# Side-chain changes in a nanobody against an RNA recognition motif protein

A tryptophan on a β-strand stands out in the site studied here, on an RNA recognition motif-containing protein from Paraburkholderia rhizosphaerae. Around it lie a glutamate, a leucine, a second tryptophan and an arginine. The binder is a 124-residue nanobody (VHH). Nothing was tested at the bench: all structures and all effects on binding are computed.

Target sequence: MAGAIVSKEADMGELWVSNIQKEVSDDEIRKFLCGYGFPSFDWIQRIDGTGASPAALLGFDTVHGYALRNLQPRVHNLFWKNRRVTVQVLPERDEY

Starting nanobody: QVQLQESGGGLVQAGGSLRLSCAASGRTFSTYNMGWFRQAPGKEREFVAAIHWFLNVTYDADSVKGRFAISRDNAKNTVYLQMNSLKPEDTAVYYCAASRPPRLVRGPPDYDYWGQGTQVTVSS

In silico complex, binder last:
Amino acid sequence: MAGAIVSKEADMGELWVSNIQKEVSDDEIRKFLCGYGFPSFDWIQRIDGTGASPAALLGFDTVHGYALRNLQPRVHNLFWKNRRVTVQVLPERDEY
Amino acid sequence: QVQLQESGGGLVQAGGSLRLSCAASGRTFSTYNMGWFRQAPGKEREFVAAIHWFLNVTYDADSVKGRFAISRDNAKNTVYLQMNSLKPEDTAVYYCAASRPPRLVRGPPDYDYWGQGTQVTVSS
């Protein structure tokens, strides 16, 4: 039954991953995060800063933000691919 | 019901600047990615720029990169498009639009709410 139509708005999460050189492939990023226990992201969007740290926005369609927050410290501030990677879990979007 | 209303359009000489504003009604603004699109006569509506709902992260179309900048003011429920170094090919009706997350999307079908549009005309 049926909480089935009861909203699933809390199911998804987003990560902002900074300081990833543009030459690093999407698959390398996926393998890196999965190696530290993250689920595989469902989509990735590369964001080139204008002289700032290149970054990526990652989406997890069925992974709650709380799960991502438990994993975030495993990778935040790690030195990887010659850069210190920073990772931020975005806040949940409520049905305001 | 979400309502978006553009303003700030007009006639400007090539090389000039305009700032478009888009006022949003209600709580929609702070929970939506926002975008600007444009449509010239006889052409399909094309993506111009988008801004993330939470991060001040933007994504610009190549044709406007370096010349246009999208921004937002959540306190005023307003998104802006600063347009510099305007060219005659920038002439179009400019539309504000809102999309629910997760990613910054570029396609008109991915946007749920649209404004009425504001005309920008760039004379040579």
């Amino acid at each position: 039954m049926a909480g089935a139509i009861v909203s699933k708005e809390a199911d998804m999460g987003e990560l902002w991953v900074s300081n990833i050189q543009k030459e690093v492939s999407d698959d390398e990023i996926r393998k890196f995060l999965c190696g530290y226990g993250f689920p595989s992201f469902d989509w990735i969007q590369r964001i080139d800063g204008t002289g700032a740290s290149p970054a990526a926005l990652l989406g997890f369609d069925t992974v709650h933000g709380y799960a991502l927050r438990n994993l975030q410290p495993r990778v935040h501030n790690l030195f990887w691919k010659n850069r210190r990677v920073t990772v931020q879990v975005l806040p949940e979007r409520d049905e305001y | 019901q979400v309502q978006l209303q553009e303003s700030g359009g007009g006639l400007v000489q090539a090389g000039g600047s305009l700032r478009l504003s888009c006022a949003a009604s209600g709580r929609t603004f702070s929970t939506y990615n926002m975008g600007w699109f444009r449509q010239a006569p006889g052409k399909e509506r094309e993506f111009v720029a988008a801004i993330h709902w939470f991060l001040n992260v933007t994504y610009d179309a190549d044709s406007v990169k370096g010349r246009f900048a999208i921004s937002r003011d959540n306190a005023k429920n307003t998104v802006y498009l600063q347009m510099n170094s305007l060219k005659p090919e920038d002439t179009a009706v400019y539309y504000c639009a809102a999309s629910r997350p997760p990613r910054l999307v570029r396609g008109p079908p991915d946007y749920d709410y649209w404004g009425q549009g504001t005309q920008v005309t760039v004379s040579s």

Residues are numbered sequentially along each chain, without an antibody numbering scheme. In the starting design, the binder's CDR2 covers the target's Trp16, Leu90 and Pro91. CDR3 lies against the target's Trp43 and Gln45, and CDR1 reaches its Arg93 and Tyr96. Every change is made in the binder, on the best design so far, and is judged against that design.

## Design 1: Phe54Tyr

Phe54Tyr adds a hydroxyl to a CDR2 ring that rests on the target's Leu90 and Pro91. The change counts as a predicted loss for binding and is not kept. Tyrosine touches the same residues and gains no hydrogen bond. The hydroxyl may have little to offer this nonpolar patch, but the contacts do not account for the decline.

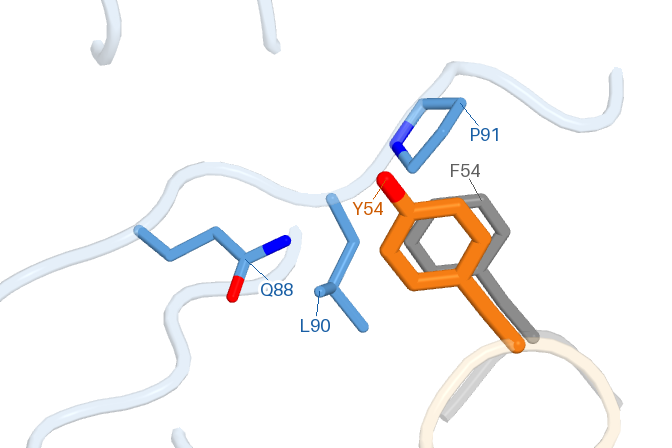
Phe54Tyr beside the target's Gln88, Leu90 and Pro91, with the old side chain in gray, the new one in orange and target residues in blue. These views use one predicted model apiece and draw its polar contacts as dashes; the text counts only contacts that most of the models share.

## Design 2: Leu104Val

Leu104Val shortens a CDR3 residue whose backbone forms a hydrogen bond with the target's Gln45. This variant is predicted to bind less strongly, so leucine stays. The backbone bond survives, and the binder's Arg100 even gains a salt bridge with the target's Glu95. The contacts leave the result unexplained, although valine branches next to the backbone and might constrain the loop unfavorably.

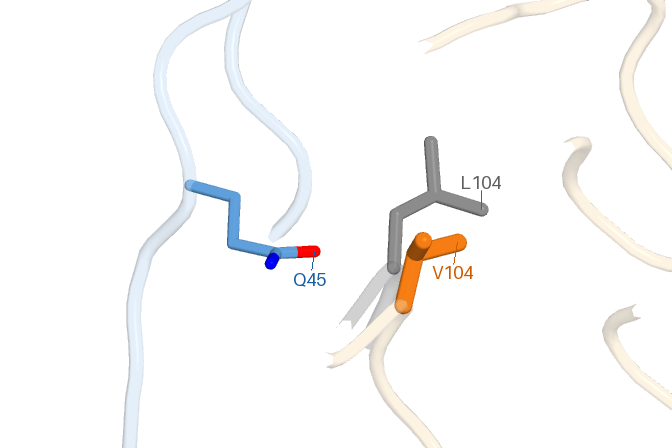
Leu104Val next to the target's Gln45.

## Design 3: Leu104Arg

Leu104Arg puts a long, positively charged side chain at the same position beside the target's Gln45. In this binder, the change reduces predicted binding and is dropped.

Arginine lies against the target's Trp43 and Gln45 but lacks leucine's backbone bond. The binder's Val105 now bonds to Gln45 through its backbone, and its Tyr59 meets the target's Ile47. Meanwhile the binder's Pro102 and Arg103 both leave Trp43, suggesting that the new side chain displaces its neighbors from a useful surface.

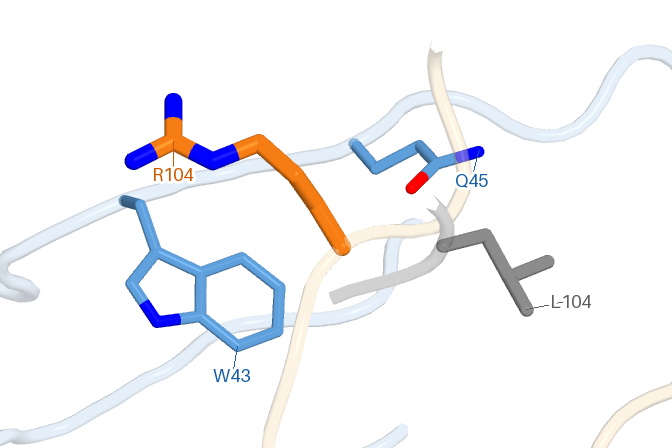
Leu104Arg with the target's Trp43 and Gln45.

## Design 4: Val57Tyr

Val57Tyr enlarges a CDR2 residue that sits against the target's Trp16 and Ile47. The resulting nanobody is a weaker predicted binder than the best design so far, and valine is retained. The tyrosine cannot be placed with confidence, so its contacts are unknown. A space that suits valine may be too tight for an aromatic ring.

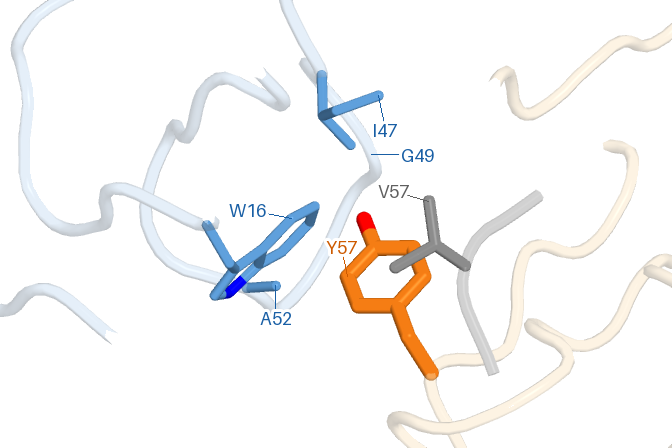
Val57Tyr among the target's Trp16, Ile47, Gly49 and Ala52.

## Design 5: Arg27Tyr

Arg27Tyr replaces a CDR1 arginine that lies against Tyr96, the target's C-terminal residue. By the model's reckoning, the variant binds more weakly than the best design so far, and it is set aside.

The new ring finds no lasting partner on the target. The binder's Thr31 also loses its backbone hydrogen bond to the target's Arg93, and its Pro102 parts from the target's Met12. Arginine's reach and positive charge may suit this acidic tail better than a second aromatic ring does.

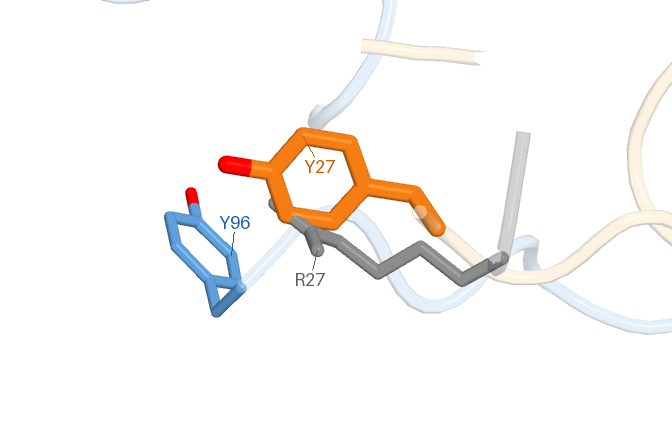
Arg27Tyr near the target's Tyr96.

## Design 6: Leu104His

Leu104His introduces a polar ring where leucine's backbone bonds to the target's Gln45. The prediction marks this as a setback for binding, and the starting design remains the best so far.

Histidine settles on the target's Trp43, the backbone bond disappears, and the binder's Pro102 and Arg103 again lose Trp43. Elsewhere, the binder's Thr31 gains packing and a hydrogen bond with the target's Arg93 as its Trp53 leaves that residue, and its Tyr59 meets Gln45. As with arginine, drawing position 104 onto Trp43 appears to cost more than it returns.

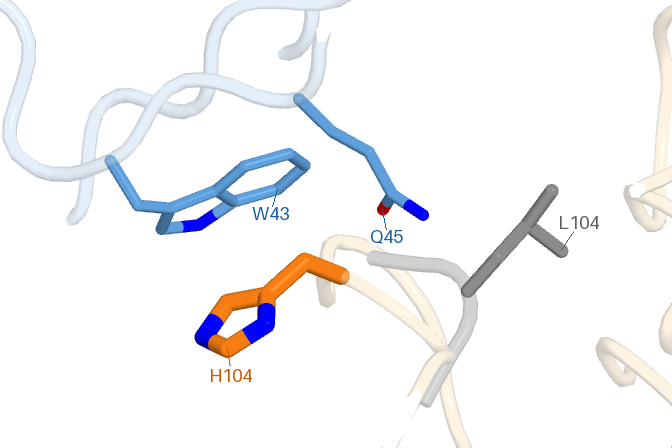
Leu104His with the target's Trp43 and Gln45.

## Design 7: Arg27Glu

Arg27Glu reverses the charge of the CDR1 residue that touches the target's Tyr96. The variant is expected to bind less strongly and is not carried forward. Like tyrosine, glutamate makes no stable contact with the target. Loss of the arginine's contact is the simplest reading of both results, and repulsion from the acidic tail may add to it here.

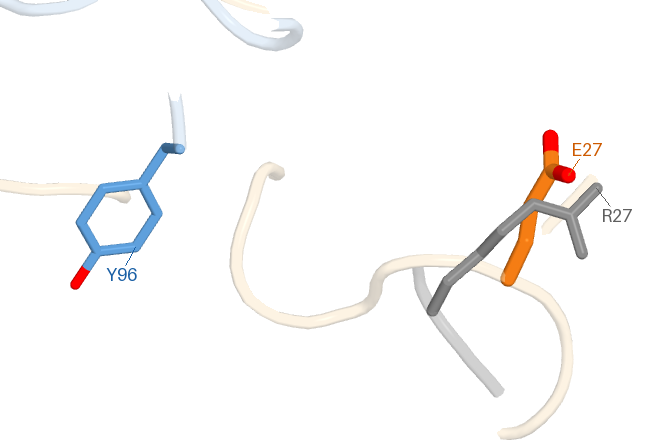
Arg27Glu near the target's Tyr96.

## Design 8: Leu55Ile

Leu55Ile moves the branch point of a CDR2 side chain that contacts the target's Trp16 and Leu90. In this nanobody, the change lowers computed binding, and leucine is kept. Isoleucine touches the same residues and is similarly hydrophobic. Any explanation probably lies in shape, since branching near the backbone limits how a side chain can settle on a surface.

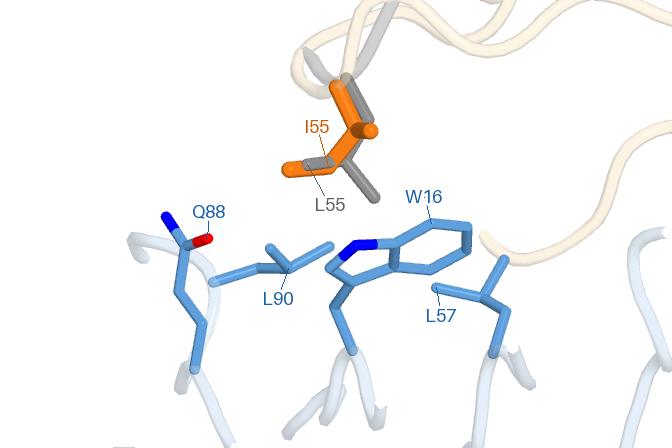
Leu55Ile among the target's Trp16, Leu57, Gln88 and Leu90.

## Design 9: Pro102Asn + Leu104Arg

Pro102Asn + Leu104Arg alters two CDR3 residues. The proline rests on the target's Met12, Glu14 and Trp43, and the leucine's backbone bonds to its Gln45. The double variant is a weaker predicted binder than the best design so far, and neither change is kept.

The positions of both new residues are uncertain. Removing proline may loosen the loop, but Leu104Arg is already unfavorable alone, so the effect of asparagine cannot be read from this design.

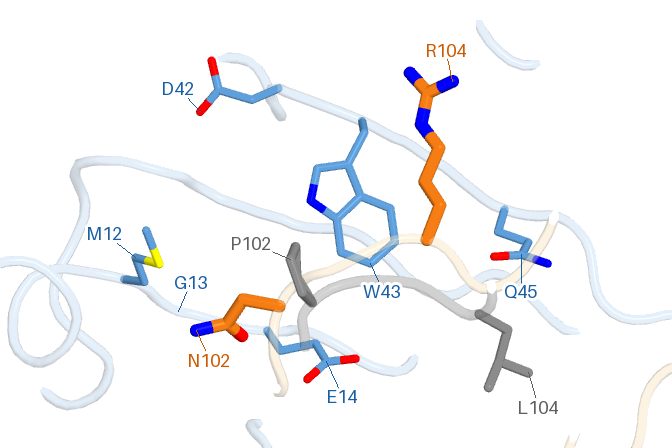
Pro102Asn + Leu104Arg with the target's Met12, Glu14, Trp43 and Gln45.

## Design 10: Pro101Asp

Pro101Asp places a negative charge in CDR3, at a proline that only grazes the target's Arg93. This variant is modelled to bind more strongly, and it becomes the best design so far.

Aspartate also makes only marginal contact with Arg93, so direct contacts do not explain the gain. Its charge may ease repulsion between the binder's Arg100 and the target's Arg93, which lie close together in the starting design. Removing proline could also let the backbone adjust.

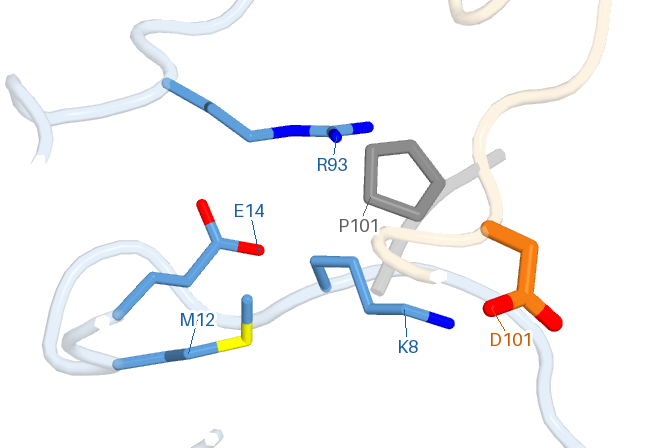
Pro101Asp with the target's Lys8, Met12, Glu14 and Arg93.

## Design 11: Trp53Arg

Trp53Arg replaces a CDR2 ring that now lies against the target's Pro91 and Arg93. The change is a predicted win for binding and joins Asp101 in the best design so far.

The new arginine forms a salt bridge with the target's Glu14 and a hydrogen bond to the backbone of Pro91, while still lying alongside Arg93. This brings like charges together, but the new polar bonds appear to outweigh the repulsion. Tryptophan covers this surface without being able to pair with the charge on Glu14.

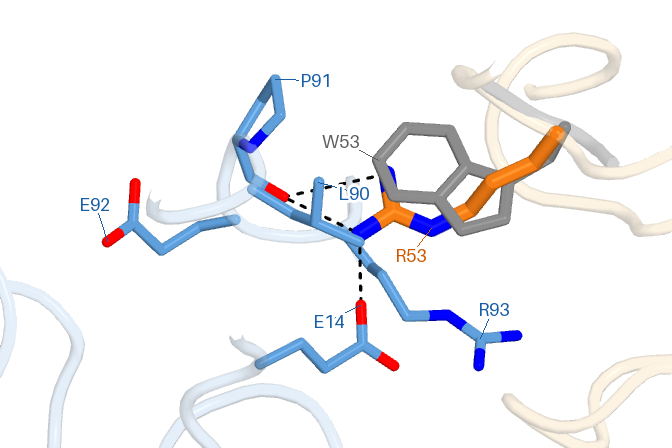
Trp53Arg with the target's Glu14, Pro91 and Arg93.

## Design 12: Tyr59Thr

Tyr59Thr removes a CDR2 ring that, in the current design, touches the target's Ile47 and forms a hydrogen bond to the backbone of its Arg46. The variant is predicted to bind about as strongly, and tyrosine stays. Threonine makes no persistent contact with the target, which suggests that the tyrosine's interactions contribute little in this design.

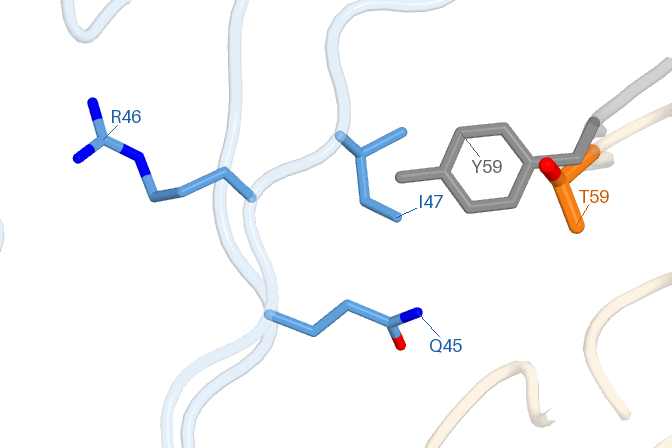
Tyr59Thr near the target's Gln45, Arg46 and Ile47.

## Design 13: Phe54Val

Phe54Val shrinks the CDR2 side chain resting on the target's Leu90 and Pro91. In this binder, the change leaves predicted binding essentially unaltered and is not adopted. Valine only brushes those residues, so close aromatic packing seems dispensable here. The neighboring Arg53 of the binder may be enough to hold this part of the loop.

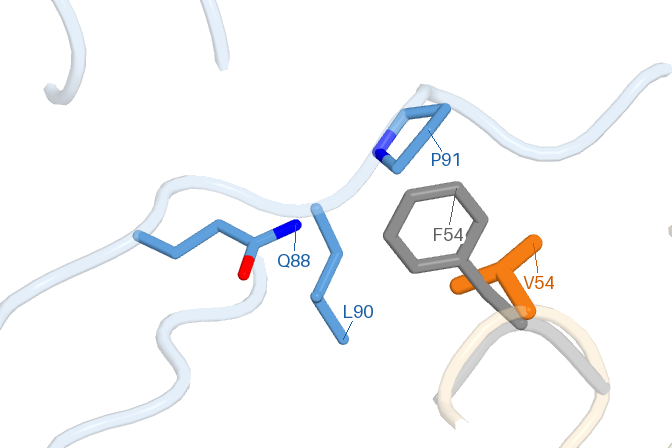
Phe54Val beside the target's Gln88, Leu90 and Pro91.

## Design 14: Asp101Trp

Asp101Trp substitutes a large, neutral ring for the CDR3 aspartate that lightly touches the target's Arg93. This nanobody is a weaker predicted binder than the best design so far, so aspartate remains. Despite its size, tryptophan gains no substantial contact. Both proline and tryptophan fare worse than aspartate, which is consistent with a benefit from negative charge near Arg93.

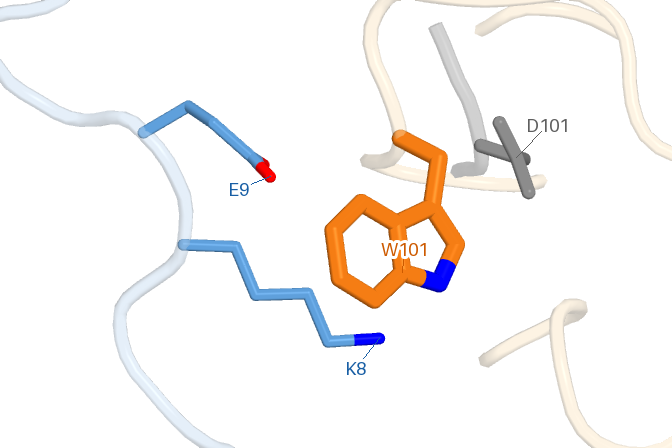
Asp101Trp with the target's Lys8 and Glu9.

## Design 15: Arg53Trp + Asp101Gly

Arg53Trp + Asp101Gly restores the original CDR2 tryptophan and removes the side chain at position 101. Beforehand, the arginine bonds to the target's Glu14 and Pro91 and lies along its Arg93, which the aspartate grazes. The model rates the variant a weaker binder than the best design so far, and both changes are discarded.

Tryptophan returns to Pro91 and Arg93 without the arginine's polar bonds, while glycine gains a backbone hydrogen bond to Arg93. The decline agrees with the earlier preference for arginine at position 53, but glycine's share cannot be separated.

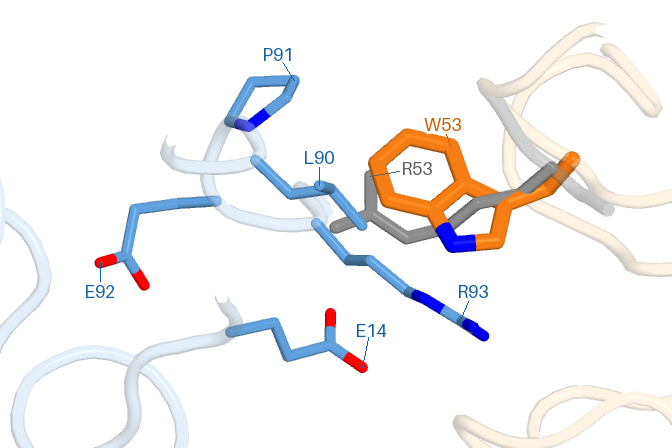
Arg53Trp with the target's Glu14, Pro91 and Arg93.

## Design 16: Leu55Met + Leu104Met

Leu55Met + Leu104Met replaces two leucines with flexible, unbranched side chains. Leu55 in CDR2 contacts the target's Trp16 and Leu90, and Leu104 in CDR3 bonds through its backbone to the target's Gln45. The pair counts as a predicted gain for binding, and both changes enter the best design so far.

Met55 keeps the leucine's contacts and also reaches the target's Gln88, while Met104 preserves the backbone bond. The binder's His52 now packs against Trp16, and its Val57 meets the target's Gly49 and Ala52. Methionine may adapt to these surfaces more readily than the branched residues do. Neither change is tested alone, so the credit belongs to the pair.

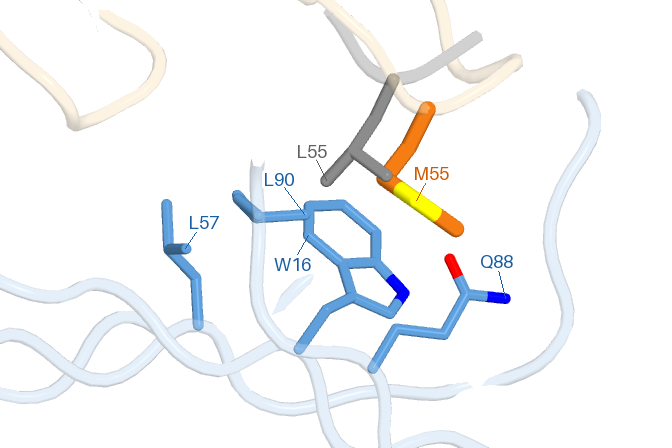
Leu55Met among the target's Trp16, Leu57, Gln88 and Leu90.

## Design 17: Phe54Tyr

Phe54Tyr again adds a hydroxyl to the ring on the target's Leu90 and Pro91, this time between the binder's Arg53 and Met55. The variant is expected to bind about as strongly as the best design so far, and phenylalanine is retained. The contacts are unchanged, as in Design 1. The differing outcomes suggest that the effect of this change depends on the rest of the binder.

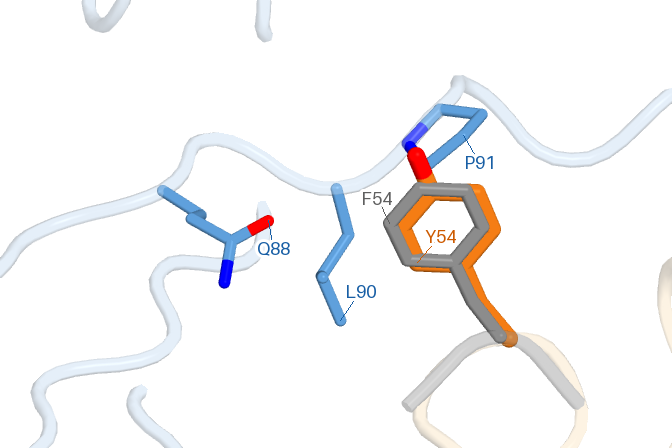
Phe54Tyr beside the target's Gln88, Leu90 and Pro91.

## The final design

The best design overall is Design 16, which carries Trp53Arg + Leu55Met + Pro101Asp + Leu104Met. It is predicted to bind far better than the starting nanobody, and its interface is modelled with confidence.

Final sequence: QVQLQESGGGLVQAGGSLRLSCAASGRTFSTYNMGWFRQAPGKEREFVAAIHRFMNVTYDADSVKGRFAISRDNAKNTVYLQMNSLKPEDTAVYYCAASRDPRMVRGPPDYDYWGQGTQVTVSS

Its CDR2 also engages the target's loop from Asp48 to Ala52. The binder's Thr58 makes a backbone-to-backbone hydrogen bond with the target's Thr50, and its Tyr59 now packs against and bonds to the target's Asp48 and Gly49.

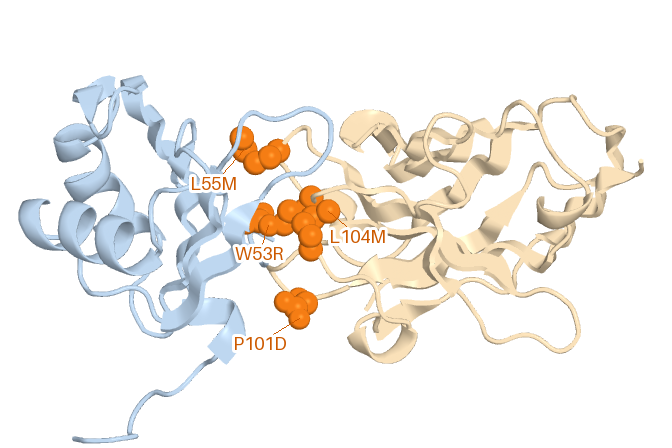
The final complex, with the target in pale blue, the binder in pale orange and side chains that differ from the start as orange spheres.

## What this target wants from a binder

In CDR2, the predictions favor arginine at position 53, where it can bond to the target's Glu14 and the backbone of its Pro91. The target's Trp16 is covered by the binder's His52, Met55 and Val57. Flexible, nonpolar methionine suits position 55, at least together with Met104, and compact valine suits position 57. Isoleucine at 55 and tyrosine at 57 are disfavored. Positions 54 and 59 tolerate smaller residues in the designs where these are tried.

In CDR3, the predictions favor aspartate over proline or tryptophan at position 101, despite its slight contact. They also favor keeping the binder's Pro102 and Arg103 on the target's Trp43, with leucine or methionine at 104 maintaining the backbone bond to the target's Gln45. The residues to avoid at 104 are valine, arginine and histidine, the last two of which draw their neighbors off Trp43. In CDR1, arginine at 27 is preferred to tyrosine or glutamate in the starting design, although its contact with the target's Tyr96 is absent from the final interface.